# Fitting a helical minibinder to a MarR-type protein

An arginine near the N-terminal end of the target, an HTH marR-type domain-containing protein, offered a binder two kinds of chemistry: a long stem to rest against and a positively charged tip to pair with. It marked one end of the site occupied by a 68-residue minibinder. All structures and binding effects described here were computed, and none was tested experimentally.

Target sequence: MKLEDELKQKTFGSPYRRMVVNVMFTGNWLQKEFSCQLKQYGLSLQQNNVLGILRGQYPNPATLGLVQERMLDRDSNATRLVDKLLEKGLVTRCQCPDNRRKVDIVITEKGLELLKQTDAIMQNLEEKYSQISPDEAVLIGELMDKLREKEQ

Starting binder: MDFRDFDVGEKMSFGEFLEFLREFRKALRKWYDENVDDDPDDYDDEFNFLYNDYAIEYFVKWDKINSQ

Here is the predicted structure of the unmutated complex.
């Protein structure tokens, strides 16, 4: 369904304005779907993002600072998210012998196993996107990166 | 300021509109924290979806006013 039909809007003032709204709408639409699927595993989007960051560091621990830096949503509270994951046994705290600055965080085997299950969510969602060719997906990615670049 | 008092009623630059959205987000967050007894696991997801729905509506309204 076209953006105009979704929003009950006639036209936009420019193709750039239509683009901005379409990116916002589509991003929100995708995140709602992923959030819905993650609820079956007892995870929020942001909790899943933290687990993915920590898996990317595994077996090395990560600081809260690293987690916060890597979050997709820069307004997320990494401390609260980590505390929730600690309660669920999906991560644990450790003190790195080589680094005594802060409490370090590492994903547990339970957390790694849960991520294997949620990885399947992404694979299933790729089938929903099959109307977009691989070349078109690459182009969209390049255009999104270009949109965020600033001239030096 | 209560988030329900926010409105895109007049022409404004895009930069002014982005600042409008930032102030709206703060007001919505305050109301949400005070009034919504949400599942702690869903806390950031549900707020962000609510904010984004409003932001899309405000952008559409801003575009309509600033295209006429």

That arginine, target Arg17, met the end of the binder's second helix. The helix also crossed a hydrophobic patch around target Met24, while the acidic loop before it faced target Lys39, Gln47 and Lys88. In each round, a script edited the best design so far, called the reference.

## The middle of the second helix

Round 1 made the edits F49Q/N52H. Binder Phe49 had rested against target Gln31, Lys32, Ser35 and Leu45, and binder Asn52 had hydrogen-bonded to target Asn28. The pair was predicted to weaken binding and was dropped. His52 bonded to the backbone of target Met24, but Gln49 reached only Lys32. Losing the broad ring may have outweighed anything histidine added.

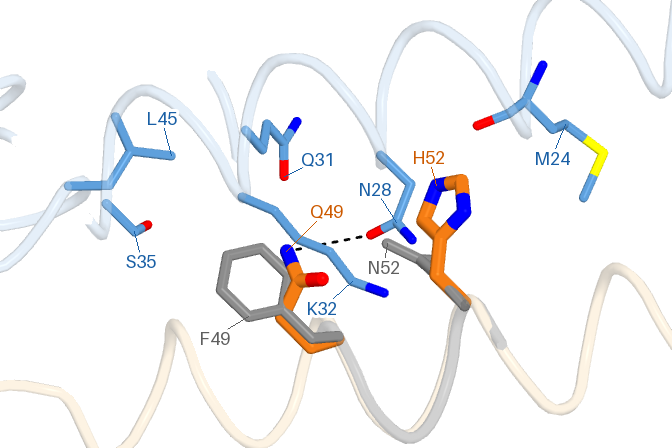
F49Q/N52H beside target Met24, Asn28, Lys32 and Leu45, with old side chains in gray, new ones in orange and target residues in blue. In every panel, a dashed line is a polar contact in that particular model; the discussion ignores those that don't recur across predictions.

Round 2 replaced the same ring on its own, with F49E. Predicted affinity decreased, so the starting design remained the reference. Glu49 lay against target Lys32 without forming a salt bridge and lost the ring's other partners. With round 1, this suggested that covering the surface mattered more here than offering a polar group.

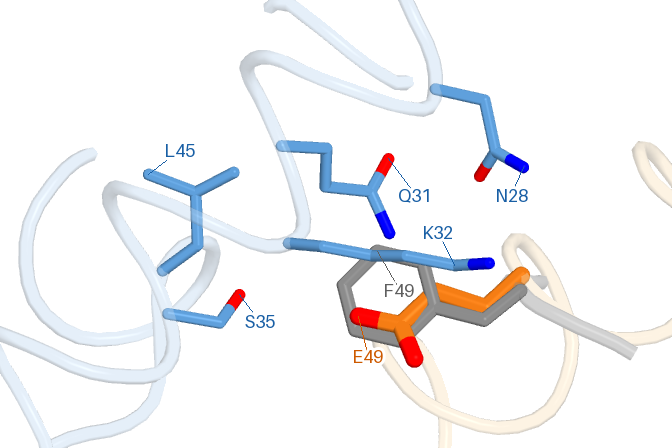
F49E with target Gln31, Lys32, Ser35 and Leu45.

## The loop and the start of the second helix

Round 3 combined D41E/D45F. Binder Asp41 had a hydrogen bond to target Gln47 and a salt bridge to Lys88. Binder Asp45 sat against target Ser44 and Leu45, bonding to Ser35 and the Leu45 backbone. The edits were predicted to destabilize the complex severely and were discarded. The model could not place the binder reliably. A phenyl ring cannot replace aspartate's hydrogen bonds, but either edit could have contributed.

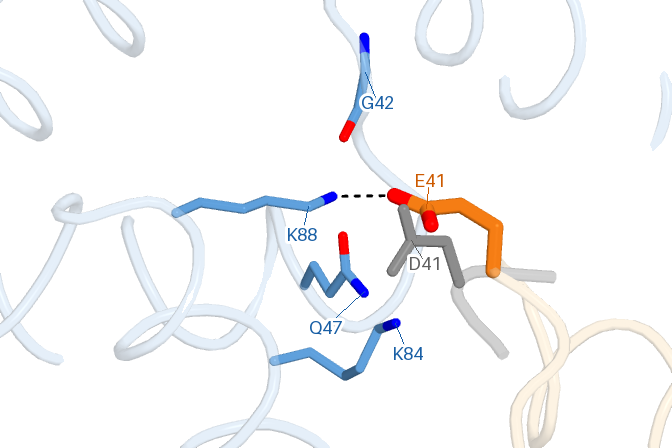
D41E with target Gln47, Lys84 and Lys88.

Round 4 changed only Asp45, the partner of target Ser35 and Leu45, through D45M. This was predicted to diminish binding, and aspartate stayed. Met45 touched Ser35 and bonded through its backbone to target Gln46, but the original hydrogen bonds disappeared. The site probably suited a short carboxylate, which can accept bonds from hydroxyls and backbone amides.

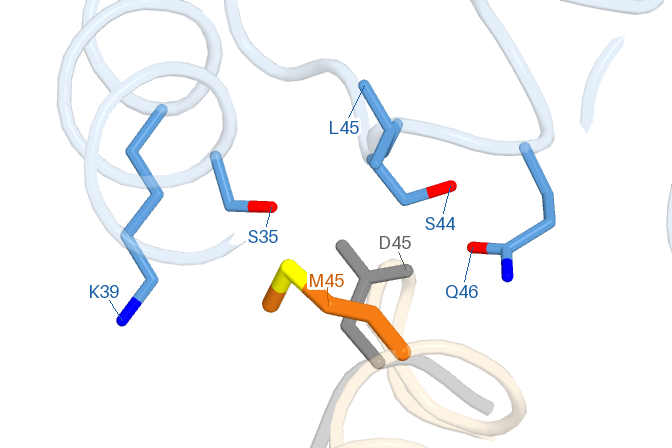
D45M with target Ser35, Ser44, Leu45 and Gln46.

Round 5 introduced D38P in the binder's loop, where Asp38 had no lasting target contact. Predicted affinity increased, and this design became the reference. Pro38 only grazed target Arg80, but binder Asp45 gained a bond to the target's Gln46 backbone, and binder Arg25 paired with target Asp73. The salt bridge from binder Glu46 to target Lys39 was lost. Proline restricts the backbone, so it may have held the loop in a useful shape.

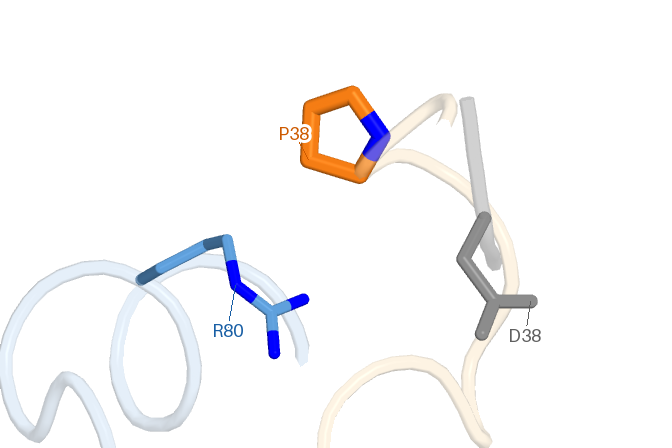
D38P near target Arg80, with the old binder laid onto the new pose.

## The margins of the interface

Round 6 tried Y58L, replacing a second-helix tyrosine that made no consistent contact with the target. Predicted affinity decreased sharply, and the edit was rejected. Leu58 found no partner either, yet the backbones of binder Asp39 and Asp41 lost their respective bonds to target Lys84 and Ser44. Direct contacts did not explain this; perhaps the aromatic ring supported the binder's own fold.

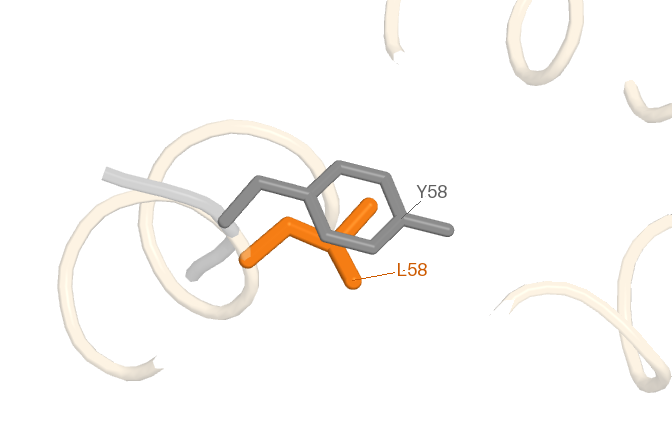
Y58L, with no target residue close enough to be drawn.

Round 7 paired R29T/N66T. Binder Arg29, in the first helix, had brushed target Asp75, and binder Asn66 had just reached target Arg17. Together the edits were predicted to strengthen binding, and both joined Pro38 in the reference. Thr29 had no regular partner, while Thr66 hydrogen-bonded to Arg17 and binder Asp63 gained a bond to target Gln9. These bonds plausibly helped, although neither edit was tested alone.

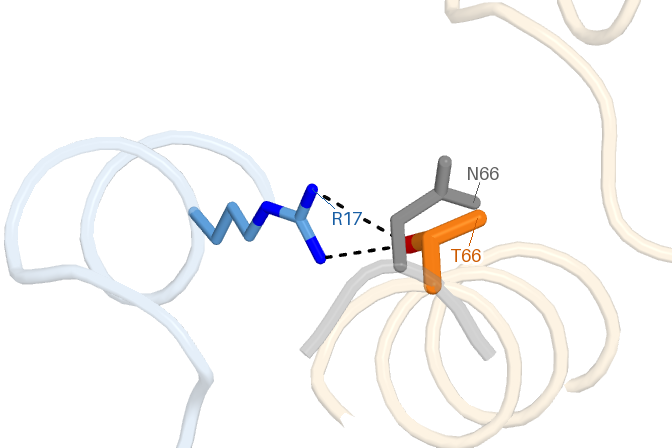
N66T with target Arg17.

## The aspartates at both ends of the interface

Round 8 brought Y43L/D45N. Binder Tyr43 had leaned on target Arg80, and Asp45 had bonded to the target backbone at Leu45 and Gln46. The combination was predicted to weaken binding greatly and was set aside. Leu43 still met Arg80, but Asn45 only skimmed its neighbors, and the binder's loop lost bonds to target Lys84 and Gln47. Asparagine is about the size of aspartate, so charge may have mattered, though Leu43 could have shared the blame.

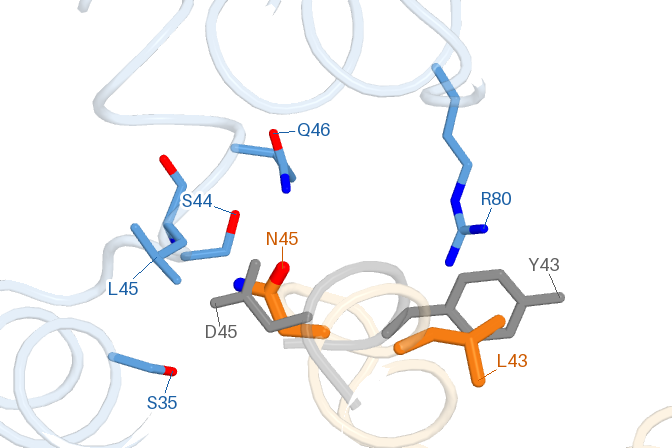
Y43L/D45N with target Ser35, Leu45, Gln46 and Arg80.

In round 9, D45E/F59P lengthened that backbone-binding aspartate and replaced a ring lying on target Arg17, Val20 and Val21. A large decrease in predicted affinity left the reference unchanged. No dependable binding arrangement emerged. Proline could have disrupted the helix as well as removing hydrophobic surface, so glutamate's share was unclear.

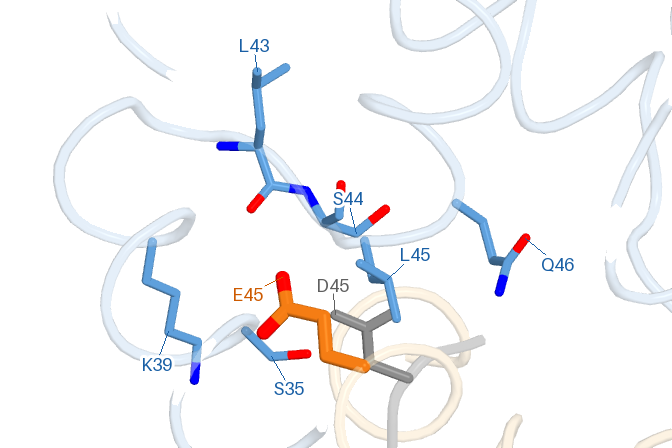
D45E with target Ser35, Ser44, Leu45 and Gln46.

Round 10 applied D41A/D45L to the aspartates that held target Gln47 and Lys88 and the backbone of Leu45 and Gln46. These edits were predicted to destabilize the complex greatly, and neither was kept. The binder's placement was again uncertain. Nonpolar side chains presumably left this polar stretch of the target without suitable partners.

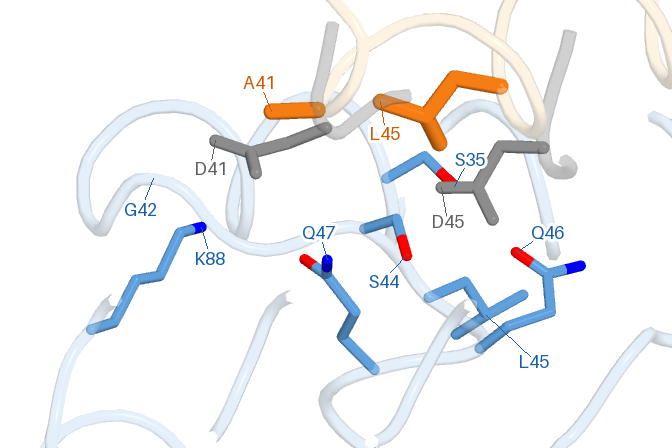
D41A/D45L with target Ser44, Leu45, Gln46, Gln47 and Lys88.

Round 11 tested D39S/D63E. Binder Asp39 had formed a salt bridge with target Lys84. Binder Asp63 had paired with target Arg17, touched Phe12, and bonded to Gln9 and the Gly13 backbone. The change was predicted to diminish binding and was not retained. Ser39 kept a backbone bond to Lys84 but lost the salt bridge. Glu63 held Arg17 and Gly13 but released Gln9 and Phe12, while binder Trp62, Thr66 and Ser67 lost their contacts with Arg17. Both the missing charge and the longer acid may have been costly.

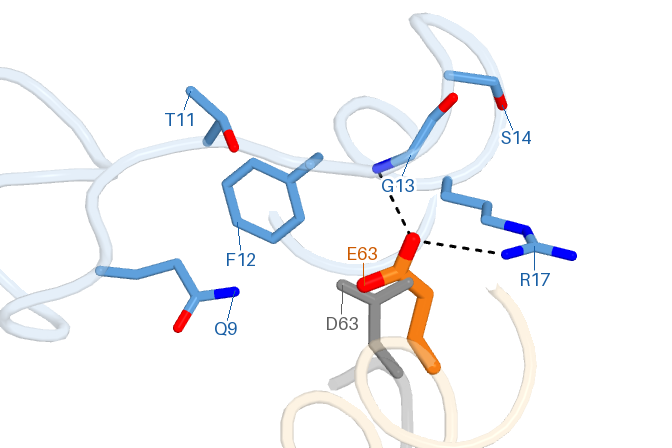
D63E with target Gln9, Phe12, Gly13 and Arg17.

## Beside the target's N-terminal segment

Round 12 made Y58F/V60Q. Binder Tyr58 lacked a steady target partner, and Val60 lightly touched target Leu7, Gln9 and Val21. The pair was predicted to stabilize the complex and entered the reference. Gln60 lay against Leu7 and hydrogen-bonded to its backbone and to Gln9, suggesting that a longer polar side chain reached groups valine could not use. Phe58 stayed clear of the target but, unlike leucine earlier, preserved the ring. The separate contributions remained unknown.

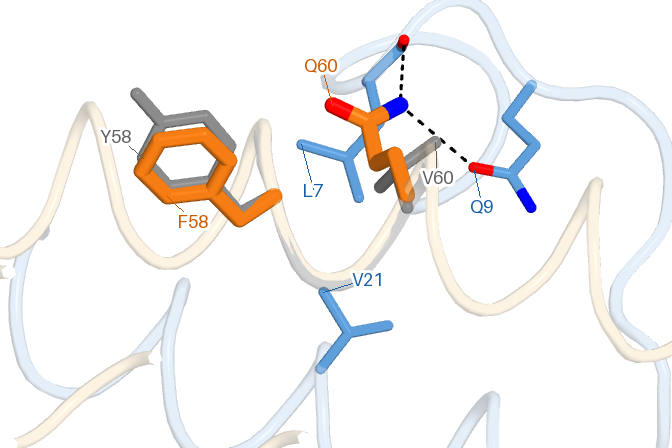
Y58F/V60Q with target Leu7, Gln9 and Val21.

## The loop and the surroundings of target Arg17

Round 13 used P38D/D41E, removing the proline near target Arg80 and extending the aspartate that engaged target Ser44, Gln47 and Lys88. Predicted affinity decreased steeply, so the reference stood. Asp38 had no lasting contact. Glu41 kept the Lys88 salt bridge, but lost Ser44 and bonded to Gln47 only through its backbone. A looser loop carrying a longer acid probably fitted less precisely.

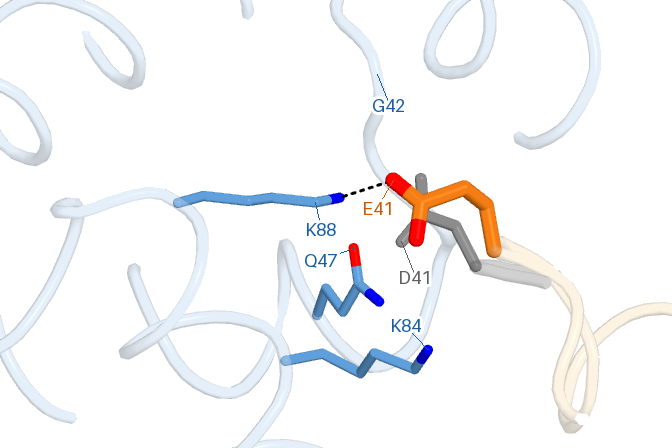
D41E with target Gly42, Gln47, Lys84 and Lys88.

Round 14, D45E/D63E, lengthened the acids facing the target's Leu45–Gln46 backbone and Arg17. It was predicted to weaken binding substantially and was discarded. Glu45 retained most contacts but lost the Gln46 bond. Glu63 still touched Phe12 and Arg17, but lost both the salt bridge and the Gln9 bond. Since the charges were unchanged, geometry was the likely cause.

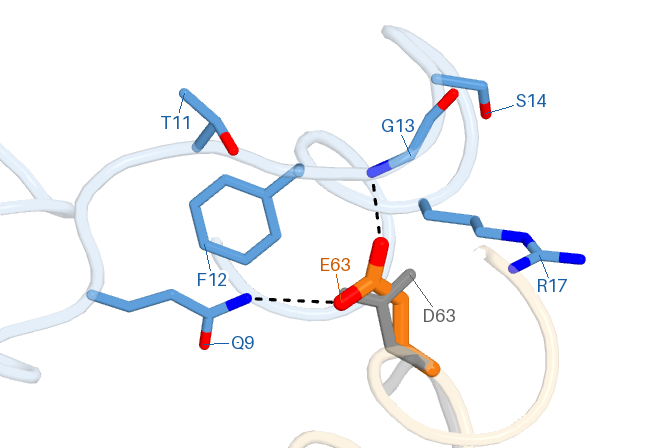
D63E beside target Gln9, Phe12, Gly13 and Arg17.

Round 15 joined D41E/K64R, altering the loop aspartate at target Ser44, Gln47 and Lys88 and a lysine resting on target Gln9. Predicted affinity decreased, and neither edit carried forward. Glu41 held Gln47 and Lys88 but again lost Ser44, and Arg64 had no steady partner. Either loss might have accounted for the result.

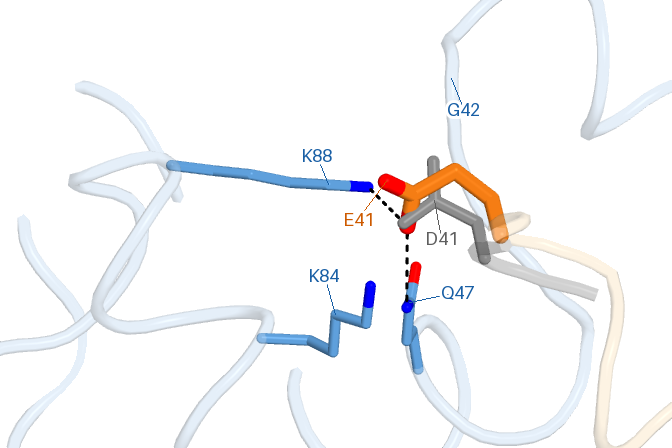
D41E near target Gln47, Lys84 and Lys88.

Round 16 introduced F59L/S67H. Binder Phe59 had covered target Arg17, Val20 and Val21, and binder Ser67 had hydrogen-bonded to Arg17. The edits were predicted to diminish binding and were dropped. Leu59 kept the valines but missed the arginine, while His67 settled against target Gly13. Both positions had let go of Arg17, which may explain the decline.

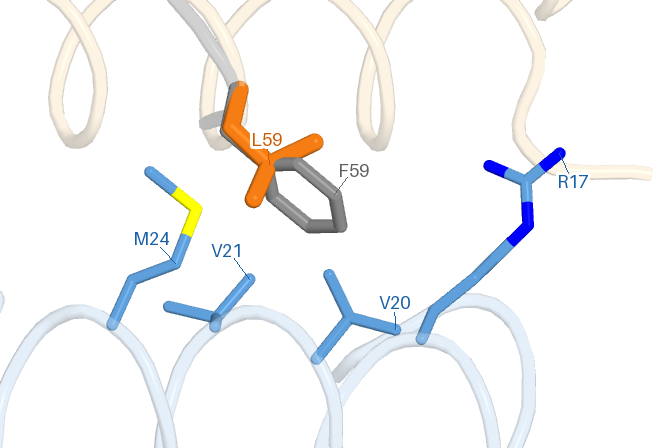
F59L with target Arg17, Val20, Val21 and Met24.

## The whole interface

The best design came from round 12 and carried R29T/D38P/Y58F/V60Q/N66T. Together, these edits were predicted to boost binding greatly over the start.

Final binder: MDFRDFDVGEKMSFGEFLEFLREFRKALTKWYDENVDPDPDDYDDEFNFLYNDYAIEFFQKWDKITSQ

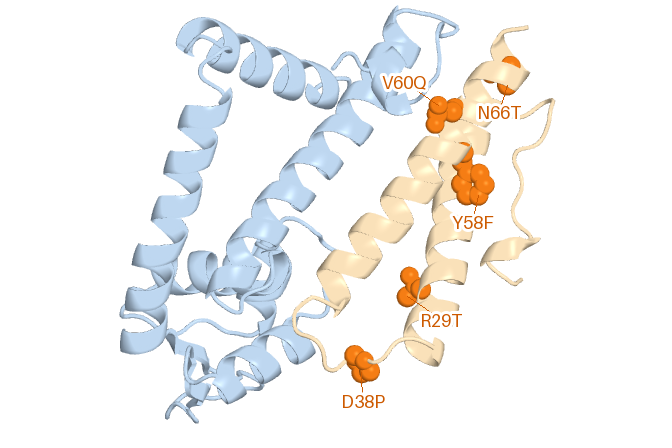
The final complex, with the target in pale blue, the binder in pale orange and side chains that differ from the start as orange spheres.

At one end of the site, the predictions favored short acids: binder Asp41 against target Gln47 and Lys88, and Asp45 against target Ser35 and the Leu45–Gln46 backbone, with Pro38 in the preceding loop. Along the helix they favored aromatic rings at binder positions 49, 58 and 59, while the unedited Ile56 covered target Leu7, Met24 and Phe25. At the other end, the preferred design offered Gln60 to target Leu7 and Gln9, and surrounded target Arg17 with aromatic rings, Asp63 and the small polar Thr66 and Ser67.

The predictions argued against replacing binder Asp45, putting a polar side chain at 49 or removing the ring at 58. On the less direct evidence of paired edits, they also discouraged losing the ring at 59 or lengthening Asp41 or Asp63 to glutamate. This target appeared to want acids of a particular reach, as well as a matching charge.